Student: How can a small binder grip a site that combines an extended stretch of backbone, hydrophobic side chains and scattered acidic groups? Each calls for different chemistry. The target is an SMI1/KNR4 family protein from Enterobacterales.

Target sequence: MLEKIEFLGGEISPFKNTEKERALDDLLMITGRLPDDYRGFLYDYGGVVKFNCIVIFKGIEMSVWADNKGFDTIDYFYGLLDLNKDYLLANAINTYKEYFKMLWIPIGCSSGGNQICLCIKGNKKGSVWFWDHEMDPIINNKPSSGLTLIASSFNEFISKLEKEEVDNSPSKAISISLDF

Starting minibinder, 71 residues: GLTLDVLLIDPKTKKPVFEFKDIPIPSPTHAKVELEVPIPESVKELEVRAYLFDDGKVTRIKPKSAKITEL

Predicted structure:
């Protein structure tokens, strides 16, 4: 796990262990017990995990956002601690809690503000999912077409992460003007 | 504050060919965004999507107008 994330440019935040322990305890009061692999990741990294490259993955199911080869992206993982509220896991959970009813939690952000989510309750606990934020994730107590399976565990999800290849194809310059 | 992400999507692949992230804007109804970007020459058609971030909450917004010009 740590070797893959470090290869992709992820860095461990310099928070003290006592700070991380307290933040994790506070989080677990909200979520209940988290899958061991994800909890370990949160503690080890402490803060937001960003990458130095474009990171792609191919989920078990094809999301609405996936390219025609089945790939989606992840921009960053939320952290236990961060000076920027927008990167805090607890804030992300609160922001989307009415959508997920605490059956899933957002754990990372993808293109367009889509969320990488972790199932934390029931027989799918530990599995990782892609949420198209333009759709309700749960309909009739089941995942909607906007909530698609990426991996059966957090460790499996990490193993799916790849660095996107640098594209040396010919390019053209364009100008775009948007008026809102 | 308010920020905007702008995605340029190749409809043939469904893949963003370029993403502009964290563009500061003064309001969702009085913003003008001008961008110059390289895109692959093979891309003949683009879909433009814009996403407003307001205190962490994301919603899709549509521009009143969009103009694309090759340079």
């Amino acid at each position: 796990m740590l070797e893959k994330i470090e290869f992709l440019g992820g860095e461990i935040s310099p928070f003290k262990n006592t700070e991380k322990e307290r933040a994790l305890d506070d989080l677990l009061m909200i979520t209940g017990r988290l899958p061991d692999d994800y909890r370990g990741f949160l503690y080890d990294y402490g803060g937001v995990v960003k990458f130095n490259c474009i990171v792609i993955f191919k989920g078990i199911e094809m999301s609405v956002w996936a390219d025609n080869k089945g790939f989606d992206t992840i921009d960053y993982f939320y952290g236990l601690l961060d000076l920027n509220k927008d990167y805090l896991l607890a804030n992300a959970i609160n922001t989307y809690k009415e959508y997920f009813k605490m059956l899933w939690i957002p754990i990372g952000c993808s293109s367009g503000g889509n969320q990488i989510c972790l199932c934390i309750k029931g027989n799918k606990k530990g599995s990782v999912w892609f949420w198209d934020h333009e759709m309700d994730p749960i309909i009739n107590n089941k995942p909607s077409s906007g909530l698609t399976l990426i991996a059966s565990s957090f460790n499996e999800f990490i193993s799916k992460l790849e660095k996107e290849e640098v594209d040396n194809s010919p390019s053209k310059a364009i100008s775009i003007s948007l008026d809102f | 504050g308010l920020t905007l992400d702008v995605l340029l999507i190749d409809p043939k692949t469904k893949k963003p060919v370029f993403e502009f992230k964290d563009i500061p804007i003064p309001s969702p109804t009085h913003a003008k965004v001008e961008l110059e970007v390289p895109i692959p020459e093979s891309v003949k058609e683009l879909e433009v999507r814009a996403y407003l971030f307001d205190d962490g909450k994301v919603t899709r917004i549509k521009p009143k107008s969009a103009k694309i010009t090759e340079l």

Tutor: In the starting model, binder strands 3 and 5 form backbone hydrogen bonds along the target's tail, K172 to F180, while other binder residues reach the target's body around W65, S111 and H133. All structures and binding outcomes here come from computation, not experiment. Each mutant is built on and compared with the best design so far, the reference.

Student: What does K21->N + K57->W + S65->Y do to the binder? K21 forms a salt bridge with target D75, K57 grazes target T95 and Y96, and S65 pairs its backbone with target D179.

Tutor: It is predicted to impair binding, so the starting design stays. No reliable pose emerges from which to read new contacts. Removing the salt bridge may contribute, but either bulky aromatic could also be responsible.

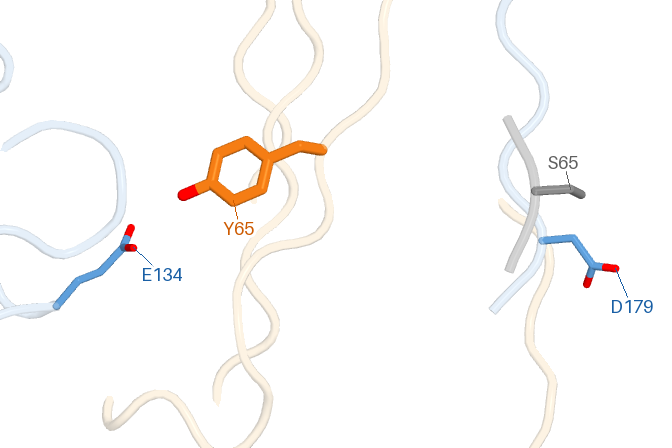
S65->Y near target E134 and D179, with the mutant laid onto the earlier pose, the old side chain gray, the new one orange and target residues blue. These views use one predicted model apiece and draw its polar contacts as dashes; the text counts only contacts that most of the models share.

Student: And G56->S + K57->H + I68->Y? G56 and K57 lightly brush target T95 and Y96, while I68 rests against target I174.

Tutor: This is a poorer predicted binder and is dropped. Its placement is too uncertain to explain why, though tyrosine may be too large for the space beside the tail.

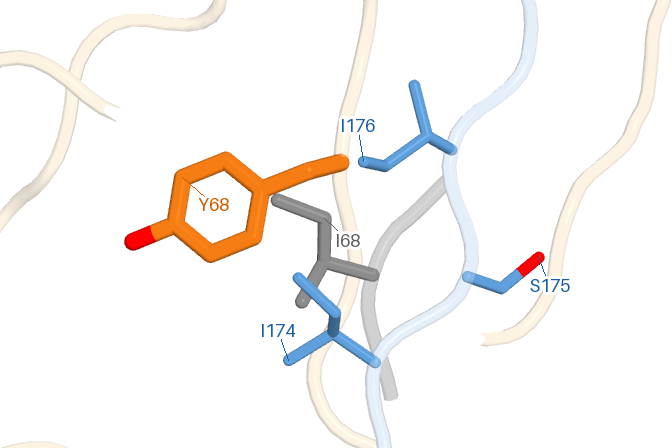
I68->Y beside target I174, S175 and I176.

Student: What about P16->R? That loop proline has no lasting contact with the target.

Tutor: It is predicted to improve binding greatly and becomes the reference. R16 hydrogen-bonds to target S111, and nearby binder K14 gains contacts with target V64 and D67. Arginine probably supplies the reach and hydrogen-bond donors that proline lacks, and removing the ring may let the loop settle differently.

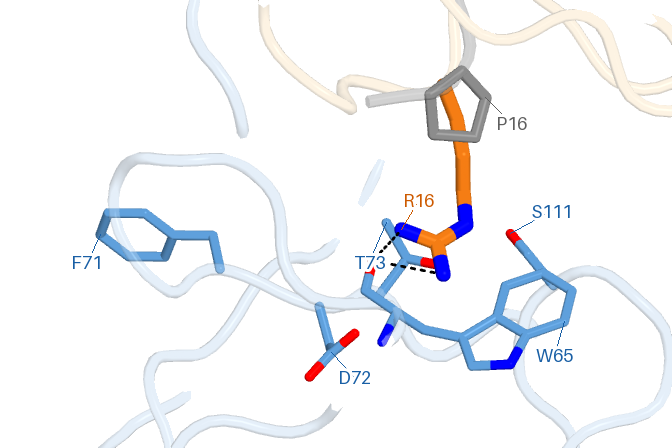
P16->R with target W65, T73 and S111.

Student: How does K14->G + K57->I + R60->K fare? In these loops, K14 touches target V64 and D67, K57 now leans on target Y99, and R60 forms a salt bridge with target E134.

Tutor: It is predicted to destabilize the complex and is not kept. All three positions are left with only glancing contacts. Losing those interactions plausibly explains the result, though their shares cannot be separated.

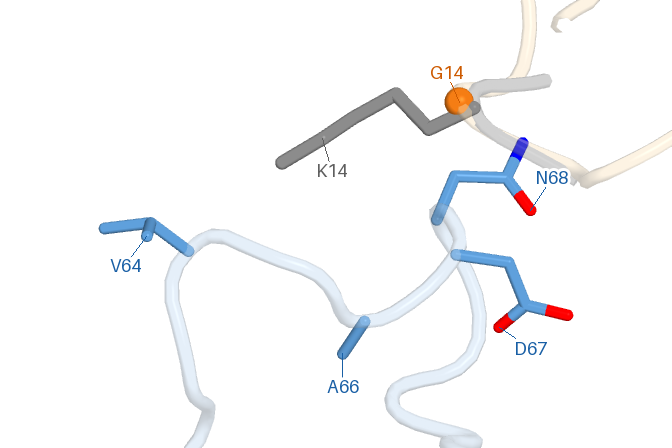
K14->G near target V64, A66, D67 and N68.

Student: Take E34->N + L71->F. E34 on strand 3 hydrogen-bonds to target S177, and terminal L71 lies against target A173, I174 and S175.

Tutor: Predicted binding is about the same, so the reference stays. N34 keeps the hydrogen bond, and F71 keeps the same neighbors and the backbone pairing with target A173. The larger ring apparently adds little.

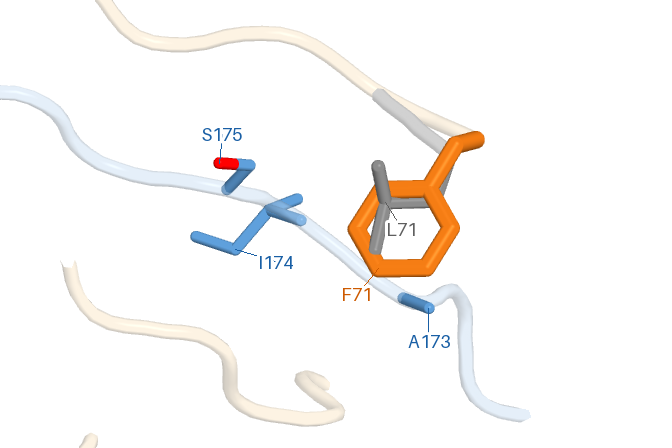
L71->F beside target A173, I174 and S175.

Student: What happens with K57->I + V58->P? These loop neighbors touch target Y99 and H133, respectively.

Tutor: The pair is predicted to stabilize the complex and joins R16 in the reference. I57 contacts target T95 and Y99, while P58 nestles against target Y99 and H133. Nonpolar side chains likely suit those rings, and proline may steady the loop. Neither mutation is tested alone, so the credit belongs to the pair.

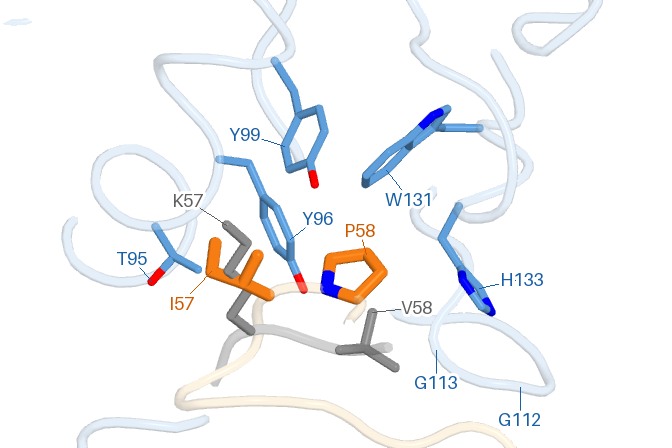
K57->I + V58->P with target T95, Y99 and H133.

Student: And E41->K? This loop glutamate lies along target P170, S171 and K172, with a backbone hydrogen bond to that proline.

Tutor: It is predicted to be damaging and is set aside. K41 keeps those contacts, although a salt bridge between binder K15 and target D67 disappears. A positive charge near target K172 might be unfavorable in this design, but the local contacts do not explain the result.

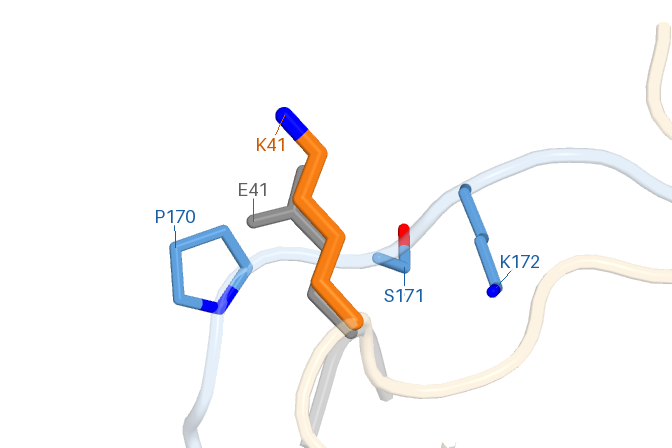
E41->K beside target P170, S171 and K172.

Student: What of A31->T + F53->V + I68->V? A31 pairs its backbone with target F180, F53 on strand 4 touches target H133, and I68 on strand 5 meets target I174.

Tutor: The set is predicted to be tolerated, without displacing the reference. T31 keeps the backbone bond, while both valines largely lose touch with the target. New contacts elsewhere, including binder L46 with target I174, may compensate.

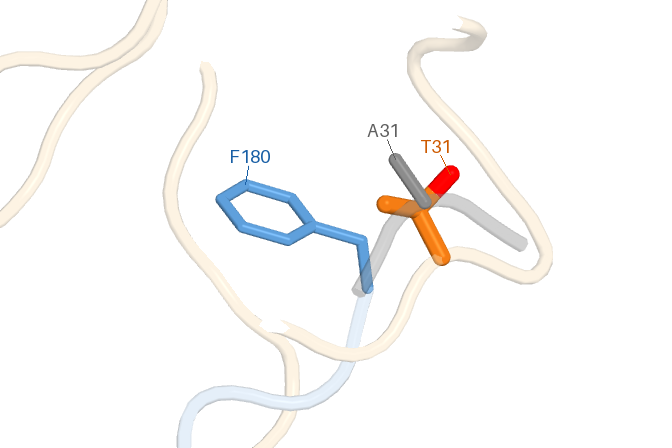
A31->T beside target F180.

Student: Does E34->D matter? The glutamate both rests against target S177 and hydrogen-bonds to it.

Tutor: Predicted binding hardly changes, and E34 stays. The shorter aspartate packs less but preserves the hydrogen bond. As asparagine does too, this position seems to accept several polar side chains.

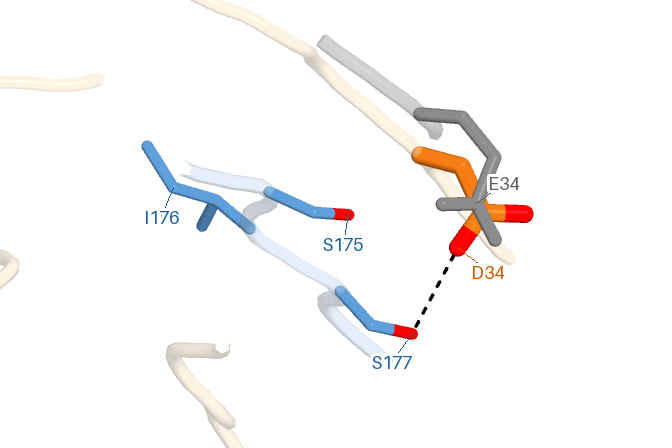
E34->D near target S175, I176 and S177.

Student: How about K14->G + E36->Q + R60->K? K14 now touches target D67 and N68, and E36 on strand 3 touches target S175. R60 contacts target H133 and E134 and forms a salt bridge with target D136.

Tutor: This is a better predicted binder, and all three mutations carry forward. G14 only skims the target, Q36 still touches target S175, and K60 hydrogen-bonds to the backbone of target E134. These contacts offer no clear explanation. K14->G and R60->K also appear in an earlier, poorer mutant, so either removing the charge at position 36 or the changed background, which now includes P58, may make the difference.

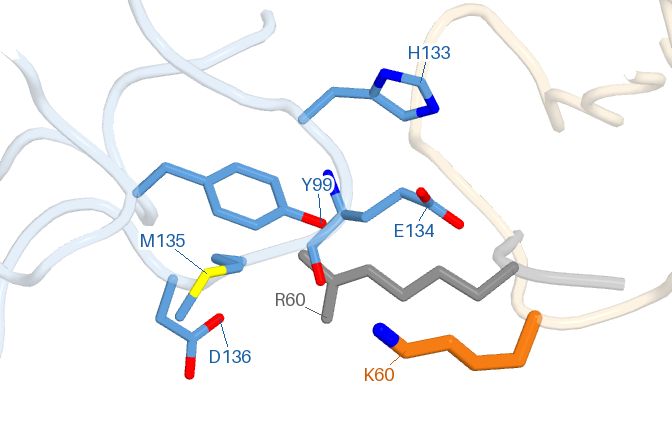
R60->K near target H133, E134 and D136.

Student: What comes of Y51->W + D55->G + I68->V? Y51 on strand 4 sits against target W65, H133 and E134, D55 grazes target T95, and I68 touches target I174.

Tutor: It is predicted to impair binding severely and is rejected. W51 keeps target W65 and H133 but trades target E134 for G112. Elsewhere, binder R16 loses its salt bridge to target D75 and its hydrogen bond to target S111. V68 keeps its contact and appears in a tolerated mutant, so suspicion falls more on the larger ring or the flexible glycine.

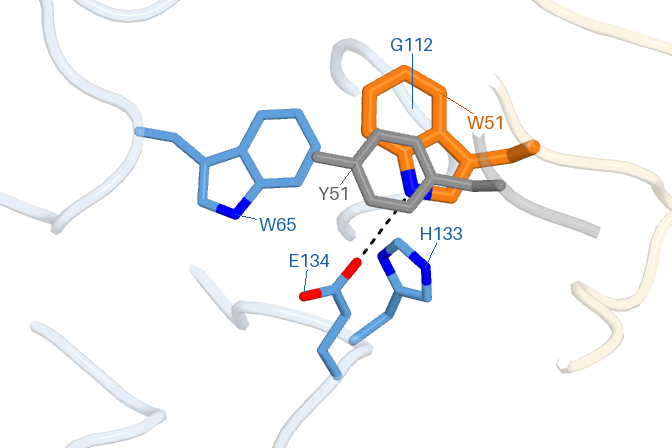
Y51->W among target W65, G112, H133 and E134.

Student: And P58->K alone? The proline lies against target Y99 and H133.

Tutor: That is a far poorer predicted binder, so P58 remains. Lysine leaves both rings and touches target G113 instead. Since valine also reaches target H133, the likely preference here is for a compact nonpolar side chain over a long, charged one.

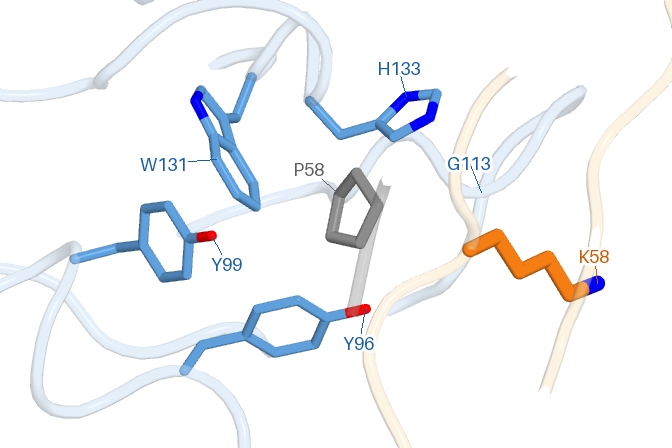
P58->K with target Y99, G113 and H133.

Student: What does L8->F + E41->I + K67->V do? L8 on strand 1 touches target I176, E41 lies along target P170 to K172, and K67 pairs its backbone with target S177.

Tutor: It is predicted to destabilize the complex and is discarded. The mutated positions keep their partners, but binder Q36, I39 and P40 lose packing against target S175, K172 and D167, respectively. Strand 3 may shift a little, though no single mutation can be blamed.

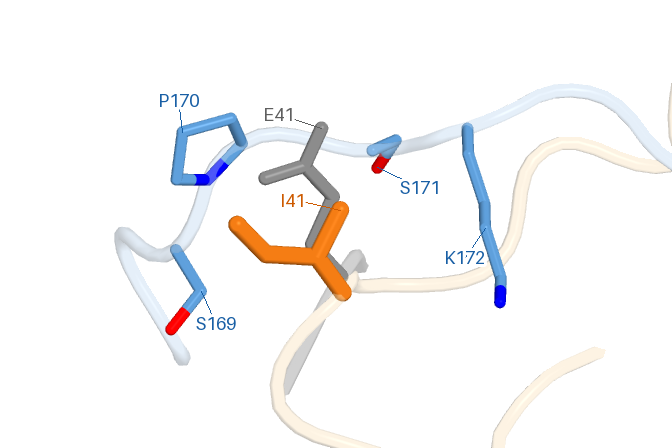
E41->I near target S169, P170, S171 and K172.

Student: What does E41->K do on the present reference? The glutamate still contacts target P170, S171 and K172.

Tutor: Here it is predicted to be tolerated, with no gain to carry forward. K41 preserves the packing and the backbone hydrogen bond. The earlier penalty therefore seems to depend on context, or to reflect variation between predictions, and does not establish a need for negative charge.

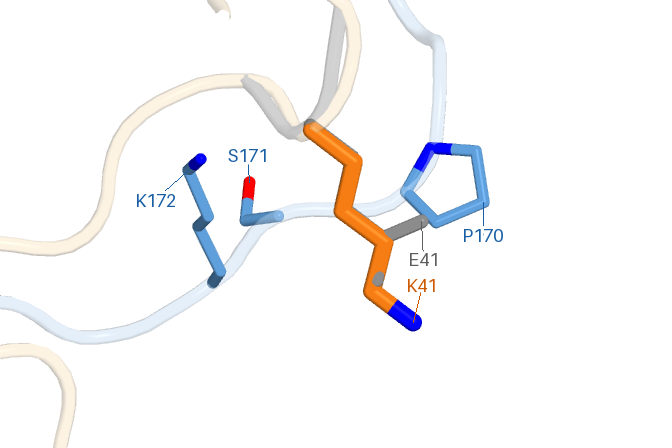
E41->K alongside target P170, S171 and K172.

Student: And D5->L? This strand 1 aspartate makes only faint contact with target G112 and G113.

Tutor: Predicted binding stays level, and the reference holds. L5 settles against target G112, but binder L7 loses contact with target S111, and binder K21 loses a hydrogen bond to target S110. Gains and losses may cancel.

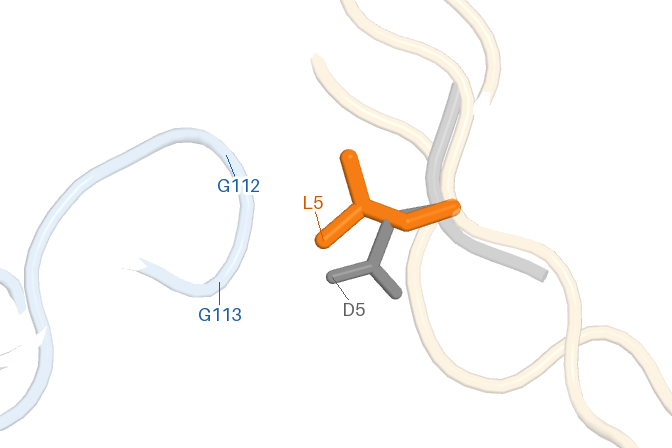
D5->L beside target G112 and G113.

Student: What about A66->P + T69->I on strand 5? A66 brushes target S177 and L178, while T69 pairs its backbone with target S175.

Tutor: The pair is predicted to be highly damaging and is not adopted. P66 has no persistent contact, and I69 touches target I176 but loses the backbone bond. Proline lacks an amide hydrogen and restricts backbone shape, so it may distort the strand, although its effect is not isolated from the isoleucine's.

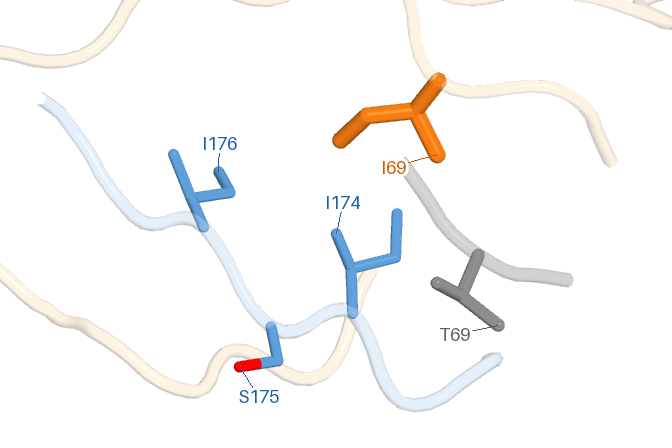
T69->I near target I174, S175 and I176, with the old binder laid onto the new pose.

Student: How does L35->Y turn out? This strand 3 leucine pairs its backbone with target I176.

Tutor: It is predicted to destabilize the complex strongly, so leucine stays. Y35 keeps the backbone bond, yet binder L7, K15 and R16 lose packing against target S111, D67 and T73, respectively. Perhaps the larger, more polar side chain disturbs the binder's own packing and shifts other parts of the interface.

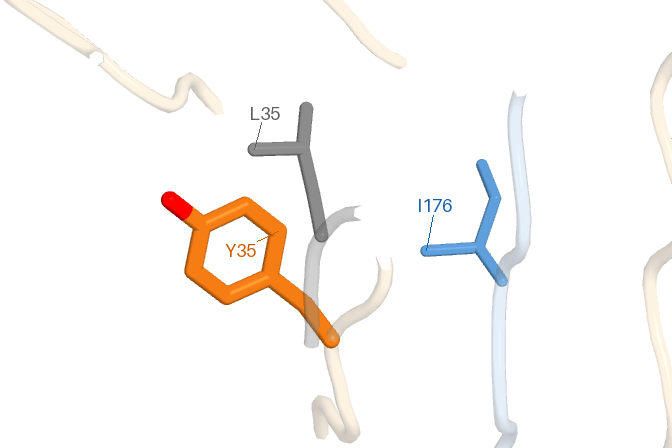
L35->Y beside target I176.

Student: Which design comes out best overall?

Tutor: The one carrying K14->G + P16->R + E36->Q + K57->I + V58->P + R60->K, a far better predicted binder than the start.

Final sequence: GLTLDVLLIDPKTGKRVFEFKDIPIPSPTHAKVELQVPIPESVKELEVRAYLFDDGIPTKIKPKSAKITEL

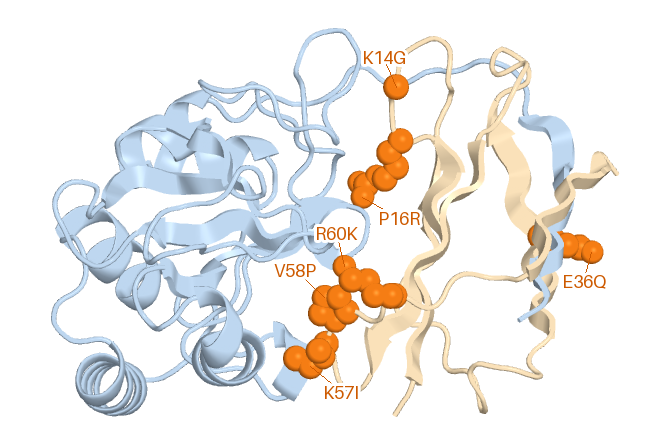
The whole final complex, with the target pale blue, the binder pale orange and side chains that differ from the start as orange spheres.

Student: So what does this target want from a binder?

Tutor: The predictions favor two strands that pair with the backbone of the target's tail, through binder V33, L35, V37 and I39 on one side and K64, S65, K67 and T69 on the other. Aliphatic side chains complete the grip, with binder L4, V6, L8 and V37 meeting target F180, L178, I176 and I174, respectively.

On the target's body, they favor arginine at binder position 16, the clearest single gain, reaching target D75 and S111 alongside binder K21. They also favor nonpolar I57 and P58 against target T95, Y99 and H133, with binder Y51 retained beside target W65. Binder position 34 accepts several polar residues, and position 71 leucine or phenylalanine.

The predictions argue most directly against lysine at binder position 58 and tyrosine at 35. Less certainly, because other mutations accompany them, they discourage proline within strand 5, tryptophan at 51 and giving up the K21 salt bridge.